The binder covers a helical face of a bacterial NifU C-terminal domain-containing protein, from the NIF system for FeS cluster assembly. On this face, glycine, alanine and larger nonpolar residues lie among charged side chains.

Target: MEEQSEQVQEVLSKLRPFLLRDGGDVELVDVEDGIVRLRLMGACGNCPSSTITLKAGIERALMAEVPGVTEIEQVF

Starting antibody Fv: VH: QITLKESGPTLVKPTQTLTLTCTFSGFSLSSGVILLSWIRQPPGKALEWLALITVLDIKHNNPSLKSRLTVTKDTSKNQVVLTMTNMDPVDTATYYCARMDIFTAFDYWGQGTLVTVSS VL: DIQMTQSPSSLSTSVGDRVTITCRASQGIDSYLAWYQQKPGKAPKLLIYEASNLQSGVASRFSGSGSGTDFTFTISSLQPEDVATYFCQQDYIIPYTFGQGTKLEIK

Modelled complex:
């Protein structure tokens, strides 16, 4: 498992309590070449505007916290 | 109630080092959803983002000012500190402390403090 | 760095009129754009985030649209209290950057 993947998991763990309050969750799929692939789940994952806002927020956090992350891709 | 307030000198001389303190309340920097930034605005001009610090103590500086800026935090005092070296008259601006909620944008700002750099 | 260019730089119009301000990014920023209102001597106030989402407590006459590089901010019916300078800002990539502002006045 890549060290960058562990850093991503640490950030997601700090975000997950916020996501769970809104009935959502997030799963890391993989990290490759600065691209983080995530699966958004739960009630918030089914609402288009909520999903877009959550993706943007997670992306902002990861790009700020994890060196080398340049893009977030949502996997369904 | 969320508040942020900038404090520090309002007049500095060219070449001096500026130190500004942002004191905040109503939220915690240990939250993973908050980024705290320094942003300045020269009189009559656009806002310029300077620096931020994250919950994991990662720091980002505007590359145009990178070597001049240091940002630190003191969570026990609810403070973030900006240090800017080698001040010049072109650095005269109102300096803001602002928080970003990662799911929205810069949603809370301090009132700002005008720093004048003059001999 | 992503440059943000606003148009127009100033605008004078009448109470009740529709106001449109545009913002162009020098490269694609998806929908990671916010709009702020700033009155003289005050800090900016967040109005719109992620291009089109209205911030809590902001009047519904304010709206935003766009994605990629071209964005529009609209006041559907101008009110006297809307006299201010309006700024766009991208929060896609650090350093975050702001437009130069649009000063809005009433004739």
């Amino acid at each position: 498992m890549e060290e960058q993947s562990e850093q991503v998991q640490e950030v997601l763990s700090k975000l997950r309590p916020f996501l769970l309050r809104d009935g959502g969750d997030v799963e890391l799929v993989d990290v490759e070449d600065g691209i983080v692939r995530l699966r958004l789940m739960g009630a918030c994952g089914n609402c288009p505007s909520s999903t877009i806002t959550l993706k943007a927020g997670i992306e902002r956090a990861l790009m700020a916290e994890v060196p080398g992350v340049t893009e977030i891709e949502q996997v369904f | 109630q969320i508040t942020l307030k900038e404090s520090g000198p309002t007049l500095v001389k060219p070449t001096q080092t500026l130190t500004l303190t942002c004191t905040f309340s109503g939220f915690s920097l240990s939250s993973g959803v908050i980024l705290l930034s320094w942003i300045r605005q020269p009189p009559g001009k656009a806002l310029e983002w300077l620096a931020l610090i994250t919950v994991l103590d990662i720091k980002h500086n505007n590359p145009s000012l990178k070597s001049r800026l240091t940002v630190t935090k003191d969570t026990s005092k609810n403070q973030v500190v900006l240090t800017m070296t080698n001040m010049d008259p072109v650095d005269t601006a109102t300096y803001y402390c602002a928080r970003m909620d990662i799911f929205t944008a810069f949603d809370y700002w301090g009132q700002g403090t005008l720093v004048t750099v003059s001999s | 760095d992503i440059q943000m260019t606003q148009s127009p730089s100033s605008l004078s119009t009448s109470v009740g009129d529709r106001v449109t301000i545009t913002c162009r990014a020098s490269q694609g920023i998806d929908s990671y754009l916010a709009w702020y209102q700033q009155k003289p001597g005050k800090a900016p106030k967040l109005l719109i985030y992620e291009a089109s989402n209205l911030q809590s407590g902001v009047a519904s006459r304010f709206s935003g649209s766009g994605s990629g590089t071209d964005f529009t901010f609209t006041i559907s019916s101008l009110q006297p209290e809307d006299v201010a300078t309006y700024f766009c800002q991208q929060d896609y990539i650090i350093p975050y950057t702001f437009g130069q502002g649009t000063k809005l006045e009433i004739k």

Every structure here is computed, and every effect reflects a prediction about the interface rather than a measurement. Numbering is sequential along each chain. Binder residues are marked heavy or light; all others are the target's. Each variant is made from, and compared with, the working design, the best so far.

## Variant 1

Heavy Leu56 touches Glu10, Lys14 and Glu65; light Asn53 hydrogen-bonds to Thr53. Is heavy L56Y + light N53Y worth making?

Probably not; binding is predicted to fall. No reliable complex emerges to show whether either tyrosine is too bulky.

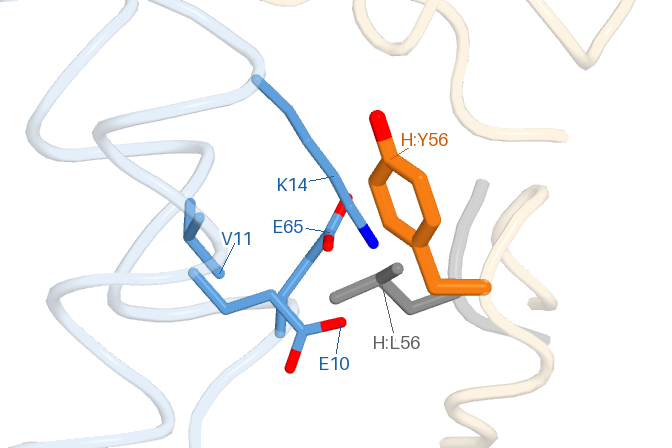
Heavy L56Y, old side chain gray and new orange, with target Glu10, Lys14 and Glu65 in blue. Dashes in these pictures mark polar contacts in a single prediction; the text goes by what most predictions agree on, which may be fewer bonds.

## Variant 2

Heavy Ile102 contacts Leu15, Gly57 and Ala61, its backbone bonding to Arg60; light Tyr92 grazes Met63. Would heavy I102V + light Y92K help or hurt?

It is predicted to help greatly, and both substitutions are kept. Valine trades Leu15 for packing against Arg60, lysine brushes Glu59 and Met63, and light Glu50 gains a salt bridge to Arg60. The pair may seat that arginine better.

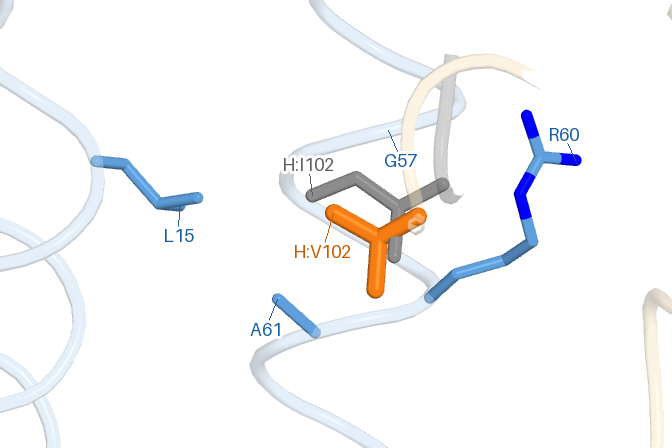
Heavy I102V with Leu15, Gly57, Arg60 and Ala61.

## Variant 3

Heavy Val33 meets Leu15 and Ala61; heavy Thr54 touches Ala64 and hydrogen-bonds to Glu65. Does heavy V33L + T54S strengthen or weaken binding?

It is predicted to weaken it sharply. The binder has no dependable placement; losing both β-branched side chains may loosen the loops.

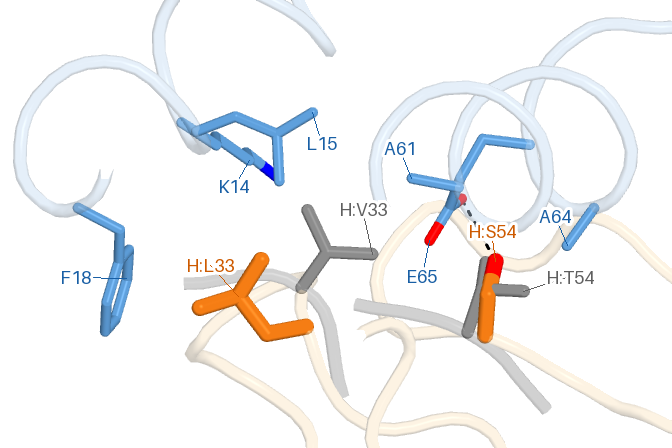
Heavy V33L + T54S with Leu15, Ala61, Ala64 and Glu65.

## Variant 4

Heavy Gly32 skims Lys14 and Phe18, while heavy Val33 rests against Leu15 and Ala61. How does heavy G32A + V33I affect the bound state?

Its predicted stability is about the same. Alanine takes over Leu15 and isoleucine meets Phe18, apparently just redistributing contact.

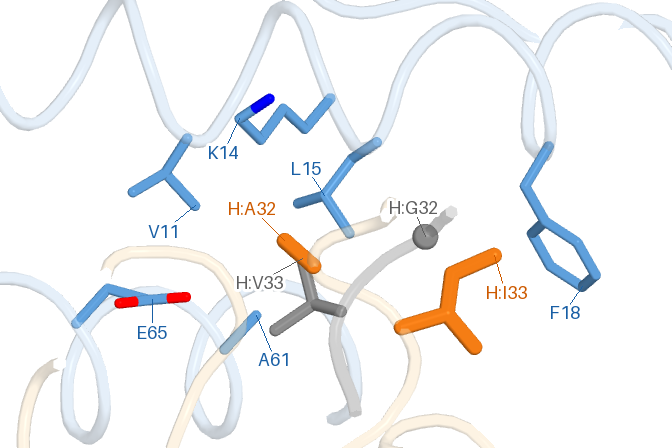
Heavy G32A + V33I with Leu15 and Phe18.

## Variant 5

Heavy Ile58 leans on Glu65. Would I regret ordering heavy I58N?

Not really; predicted binding holds steady. Asparagine hydrogen-bonds to Glu65's backbone and side chain, perhaps only repaying the cost of displacing water.

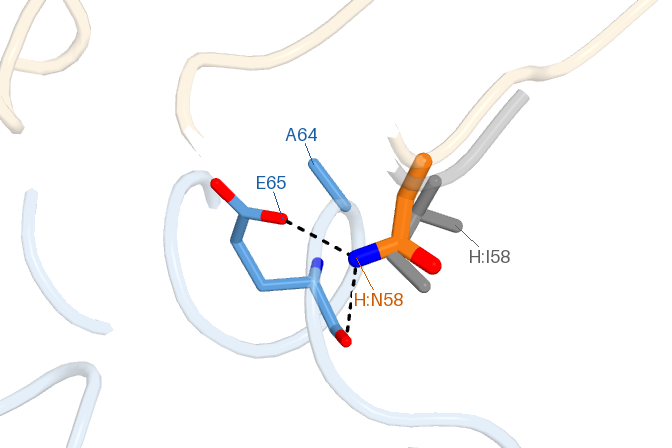
Heavy I58N with Ala64 and Glu65.

## Variant 6

Heavy Gly32 lightly touches Lys14 and Phe18, and heavy Ile58 contacts Glu65. What is the expected effect of heavy G32S + I58N?

Essentially none. Serine reaches Leu15 and both new residues hydrogen-bond to Glu65, suggesting that this glutamate gains little from extra polar partners.

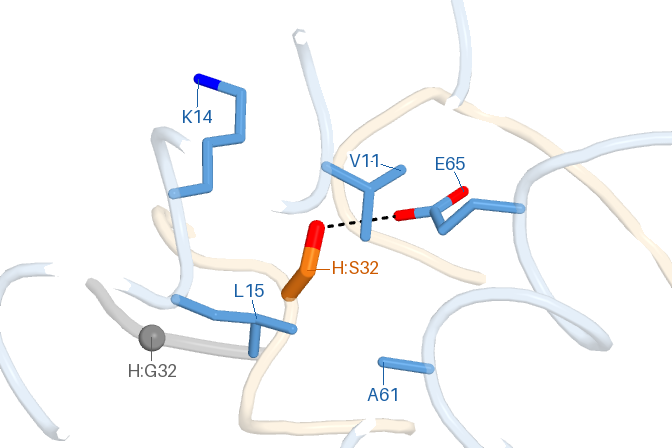
Heavy G32S with Leu15 and Glu65, the old binder superimposed on the new pose.

## Variant 7

Heavy Ser30 grazes Lys14; heavy Val102 fits against Gly57, Arg60 and Ala61. Is heavy S30N + V102L worthwhile?

Probably not; a drop in binding is predicted. Asparagine finds no lasting partner and leucine loses Gly57, although light Ile94 gains Ala64. Leucine may fit this stretch of helix less closely.

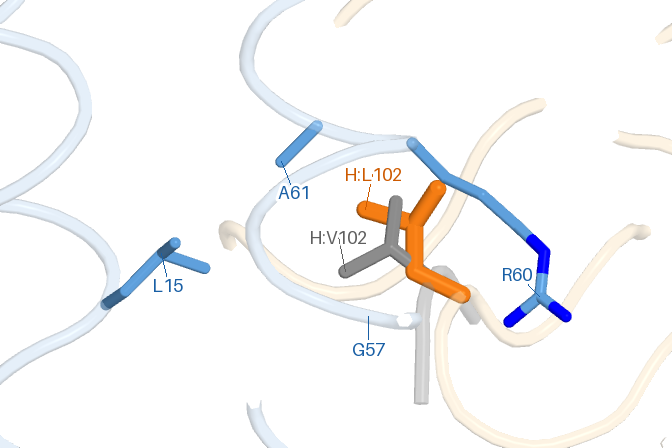
Heavy V102L with Gly57, Arg60 and Ala61.

## Variant 8

Heavy His60 hydrogen-bonds to Ala64's backbone, and heavy Val102 covers Gly57, Arg60 and Ala61. Would heavy H60S + V102L help or hurt?

It is predicted to hurt badly, leaving no trustworthy pose. Serine may be too short for the backbone bond, though leucine could share the blame.

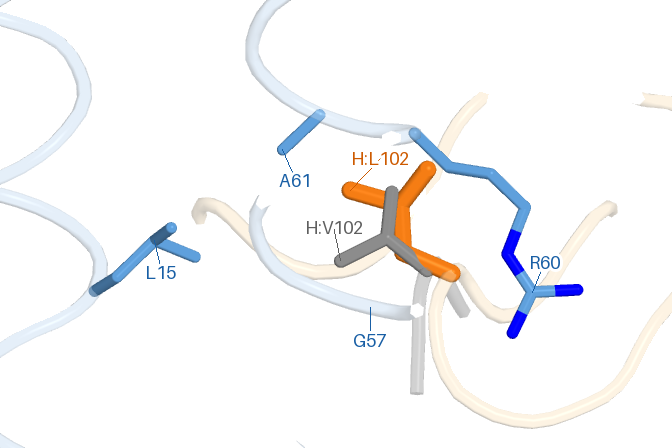
Heavy V102L with Leu15, Gly57, Arg60 and Ala61.

## Variant 9

Heavy Thr54 and heavy Val55 touch Ala64 and Lys14 respectively, and both hydrogen-bond to Glu65, valine through its backbone. Does heavy T54N + V55H strengthen or weaken binding?

Much weaker binding is predicted. The pose is uncertain, so disruption of the loop around Glu65 is only a guess.

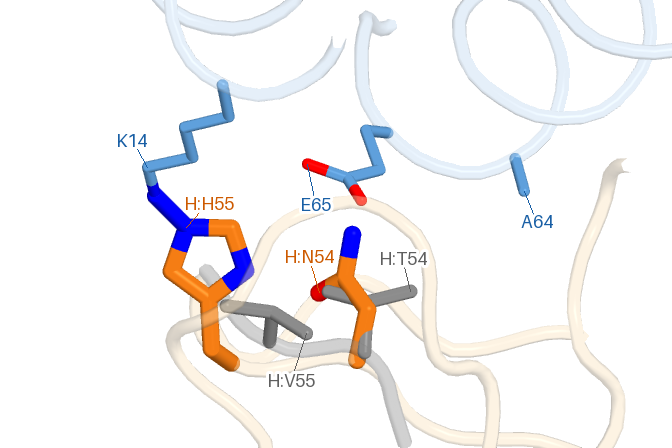
Heavy T54N + V55H with Lys14, Ala64 and Glu65.

## Variant 10

Heavy His60 bonds to the backbone of Ala64. What does heavy H60M do to the bound state?

The modelled complex is strongly destabilised, with no settled arrangement. Methionine's side chain cannot donate a hydrogen bond and lacks a ring; either loss could matter.

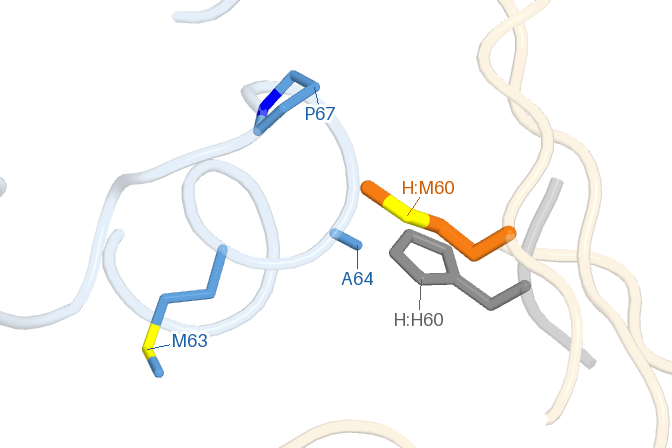
Heavy H60M with Met63, Ala64 and Pro67.

## Variant 11

Heavy Val55 contacts Lys14 and Glu65; heavy Val102 meets Gly57, Arg60 and Ala61. Would I regret heavy V55L + V102I?

Probably; predicted binding is far worse. Leucine preserves its position's contacts, whereas isoleucine regains Leu15 but stops packing against Gly57 and Arg60. Together with variant 2, this suggests heavy position 102 prefers valine, though neither variant isolates it.

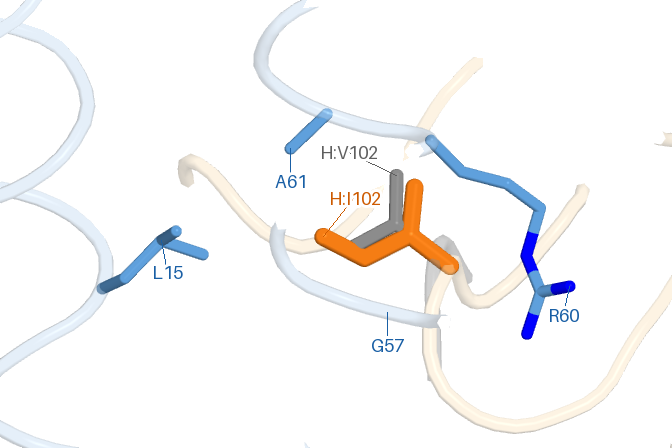
Heavy V102I with Leu15, Gly57, Arg60 and Ala61.

## Variant 12

Light Tyr32 lies against Ala56 and hydrogen-bonds to Glu59. What should we expect from light Y32S?

It is expected to enhance binding, and joins the working design. Serine hydrogen-bonds to Arg60, as does light Asp91's backbone. Heavy Phe103 gains Ile58, and light Asn53 bonds to Thr53. Removing the ring probably lets neighbouring loops settle closer.

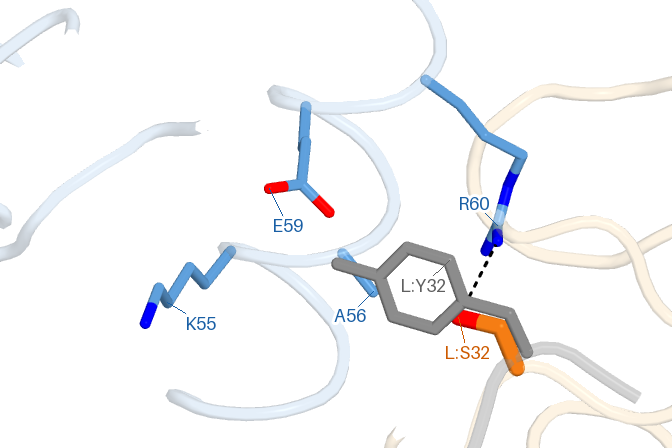
Light Y32S with Ala56, Glu59 and Arg60.

## Variant 13

Heavy Val55 rests on Lys14, and heavy Ile58 on Glu65. Is heavy V55A + I58N worth trying?

Not for binding; no change is expected. Alanine loses Lys14 but retains the backbone bond to Glu65, where asparagine adds hydrogen bonds. The Lys14 contact seems dispensable.

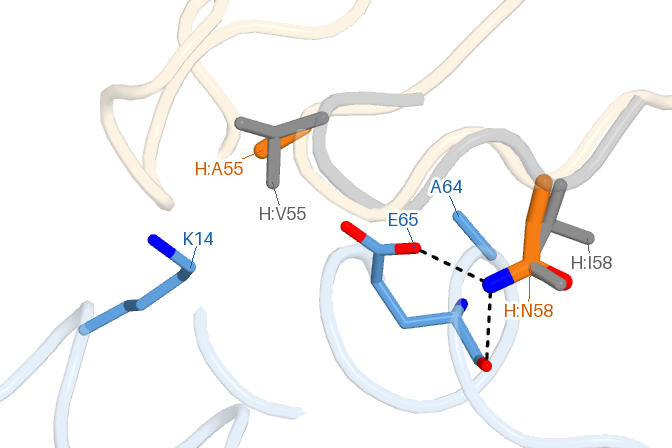
Heavy V55A + I58N with Lys14 and Glu65.

## Variant 14

Heavy Gly32 brushes Lys14 and Leu15; heavy Leu56 contacts Glu10 and Glu65. Would heavy G32A + L56T help or hurt?

Neither, by prediction. Alanine presses against Lys14 and Leu15, and threonine hydrogen-bonds to Glu65 but misses Glu10. Heavy Val33 also loses Leu15, so gains and losses may cancel.

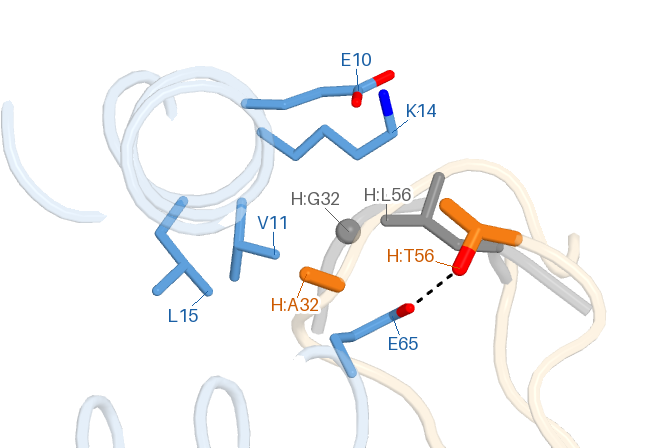
Heavy G32A + L56T with Glu10, Lys14, Leu15 and Glu65.

## Variant 15

Heavy Leu56 touches Glu10 and Glu65, while heavy His60 holds Ala64. Does heavy L56N + H60Y strengthen or weaken binding?

It is predicted to weaken it. Tyrosine bonds to the Met63 and Ala64 backbones, and asparagine to Glu65, but leucine's packing disappears. So do the backbone bonds from heavy Val55 to Glu65 and light Asp91 to Arg60, and heavy Phe103's contact with Ile58. Such scattered losses suggest the binder shifts.

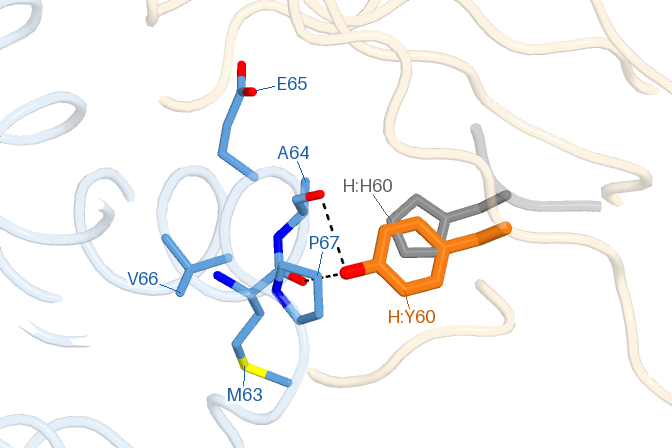
Heavy H60Y with Met63, Ala64 and Glu65.

## Variant 16

Heavy Leu35 sits against Ala64; light Tyr96 just reaches Arg60. How does heavy L35Y + light Y96F affect the bound state?

Its computed stability hardly changes. The new tyrosine keeps Ala64 and bonds to Glu65, while phenylalanine has no consistent partner. Heavy Val33 loses packing with Leu15, and heavy Val102 with Gly57 and Arg60, plausibly offsetting the gain.

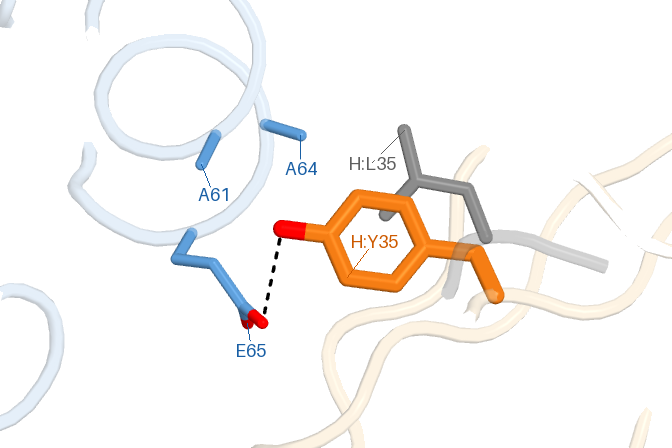
Heavy L35Y with Ala61, Ala64 and Glu65.

## Variant 17

Heavy Gly32 skims Lys14 and Leu15; heavy Thr104 grazes Arg60. Would I regret ordering heavy G32I + T104I?

No, predicted binding improves, and both are kept. Heavy Ile32 nestles against Val11, Lys14, Leu15 and Glu65, while heavy Ile104 only brushes Arg60. Heavy Val33 loses Leu15, heavy Val55 its Glu65 bond, and heavy Leu56 Glu10. Nonpolar burial beyond the reach of alanine or serine may outweigh those losses, although heavy Ile104 could also contribute.

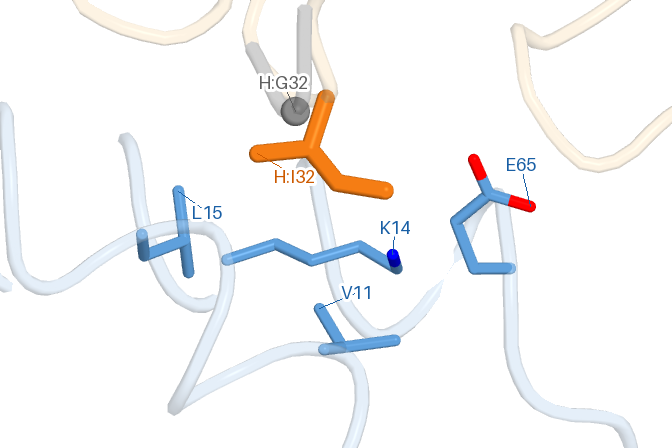
Heavy G32I with Val11, Lys14, Leu15 and Glu65.

## Variant 18

Heavy Ile58 touches Glu65, and light Asp91 forms a salt bridge with Arg60. What is the expected effect of heavy I58N + light D91N?

Little or none. The asparagines hydrogen-bond to Glu65 and Arg60 respectively, perhaps compensating for the lost charge pair.

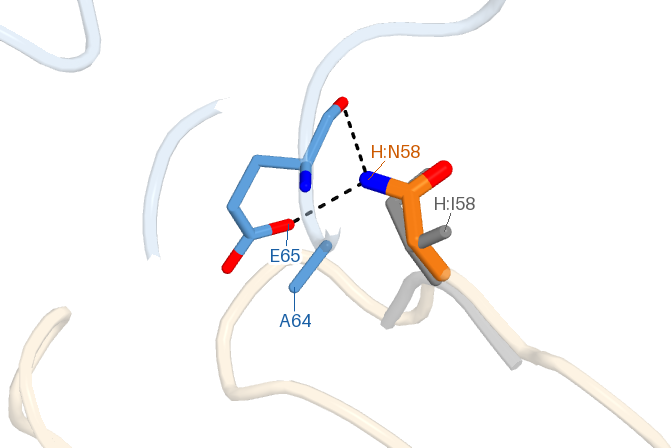
Heavy I58N with Ala64 and Glu65.

## What this target wants

The best design carries heavy G32I + I102V + T104I and light Y32S + Y92K. Its interface is confidently modelled, and it is predicted to bind far better than the start.

Its sequence: VH: QITLKESGPTLVKPTQTLTLTCTFSGFSLSSIVILLSWIRQPPGKALEWLALITVLDIKHNNPSLKSRLTVTKDTSKNQVVLTMTNMDPVDTATYYCARMDVFIAFDYWGQGTLVTVSS VL: DIQMTQSPSSLSTSVGDRVTITCRASQGIDSSLAWYQQKPGKAPKLLIYEASNLQSGVASRFSGSGSGTDFTFTISSLQPEDVATYFCQQDKIIPYTFGQGTKLEIK

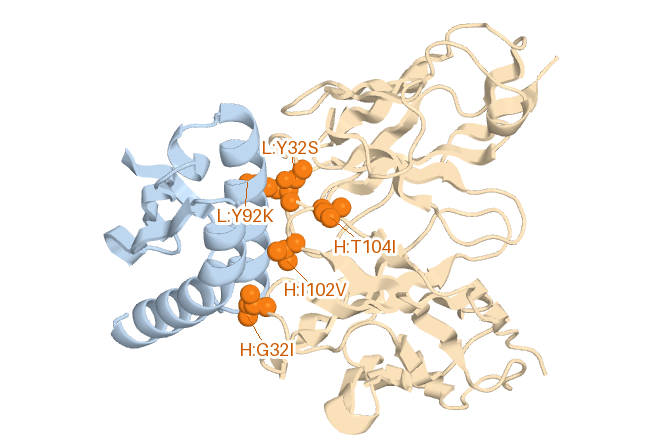
The whole final complex, target pale blue and binder pale orange, with side chains that differ from the start as orange spheres.

The predictions favor compact side chains and polar partners around Arg60: valine at heavy 102, serine at light 32, and light Glu50 and light Asp91 as acceptors, though the latter's charge seems replaceable. Nearby, light Lys92 pairs with Glu59.

They also favor hydrophobic cover, with heavy Ile32 over Val11 and Leu15, heavy Val33 on Phe18, and heavy Phe103 among Leu15, Leu19, Leu54, Gly57 and Ile58. At Ala64 and Glu65, they favor retaining the hydrogen-bond donors heavy His60 and heavy Thr54.

They argue against methionine at heavy 60 and, on evidence from paired substitutions only, against other replacements at heavy 54 or 60 and against leucine or isoleucine at heavy 102. Extra hydrogen bonds to Glu65 bring no predicted gain.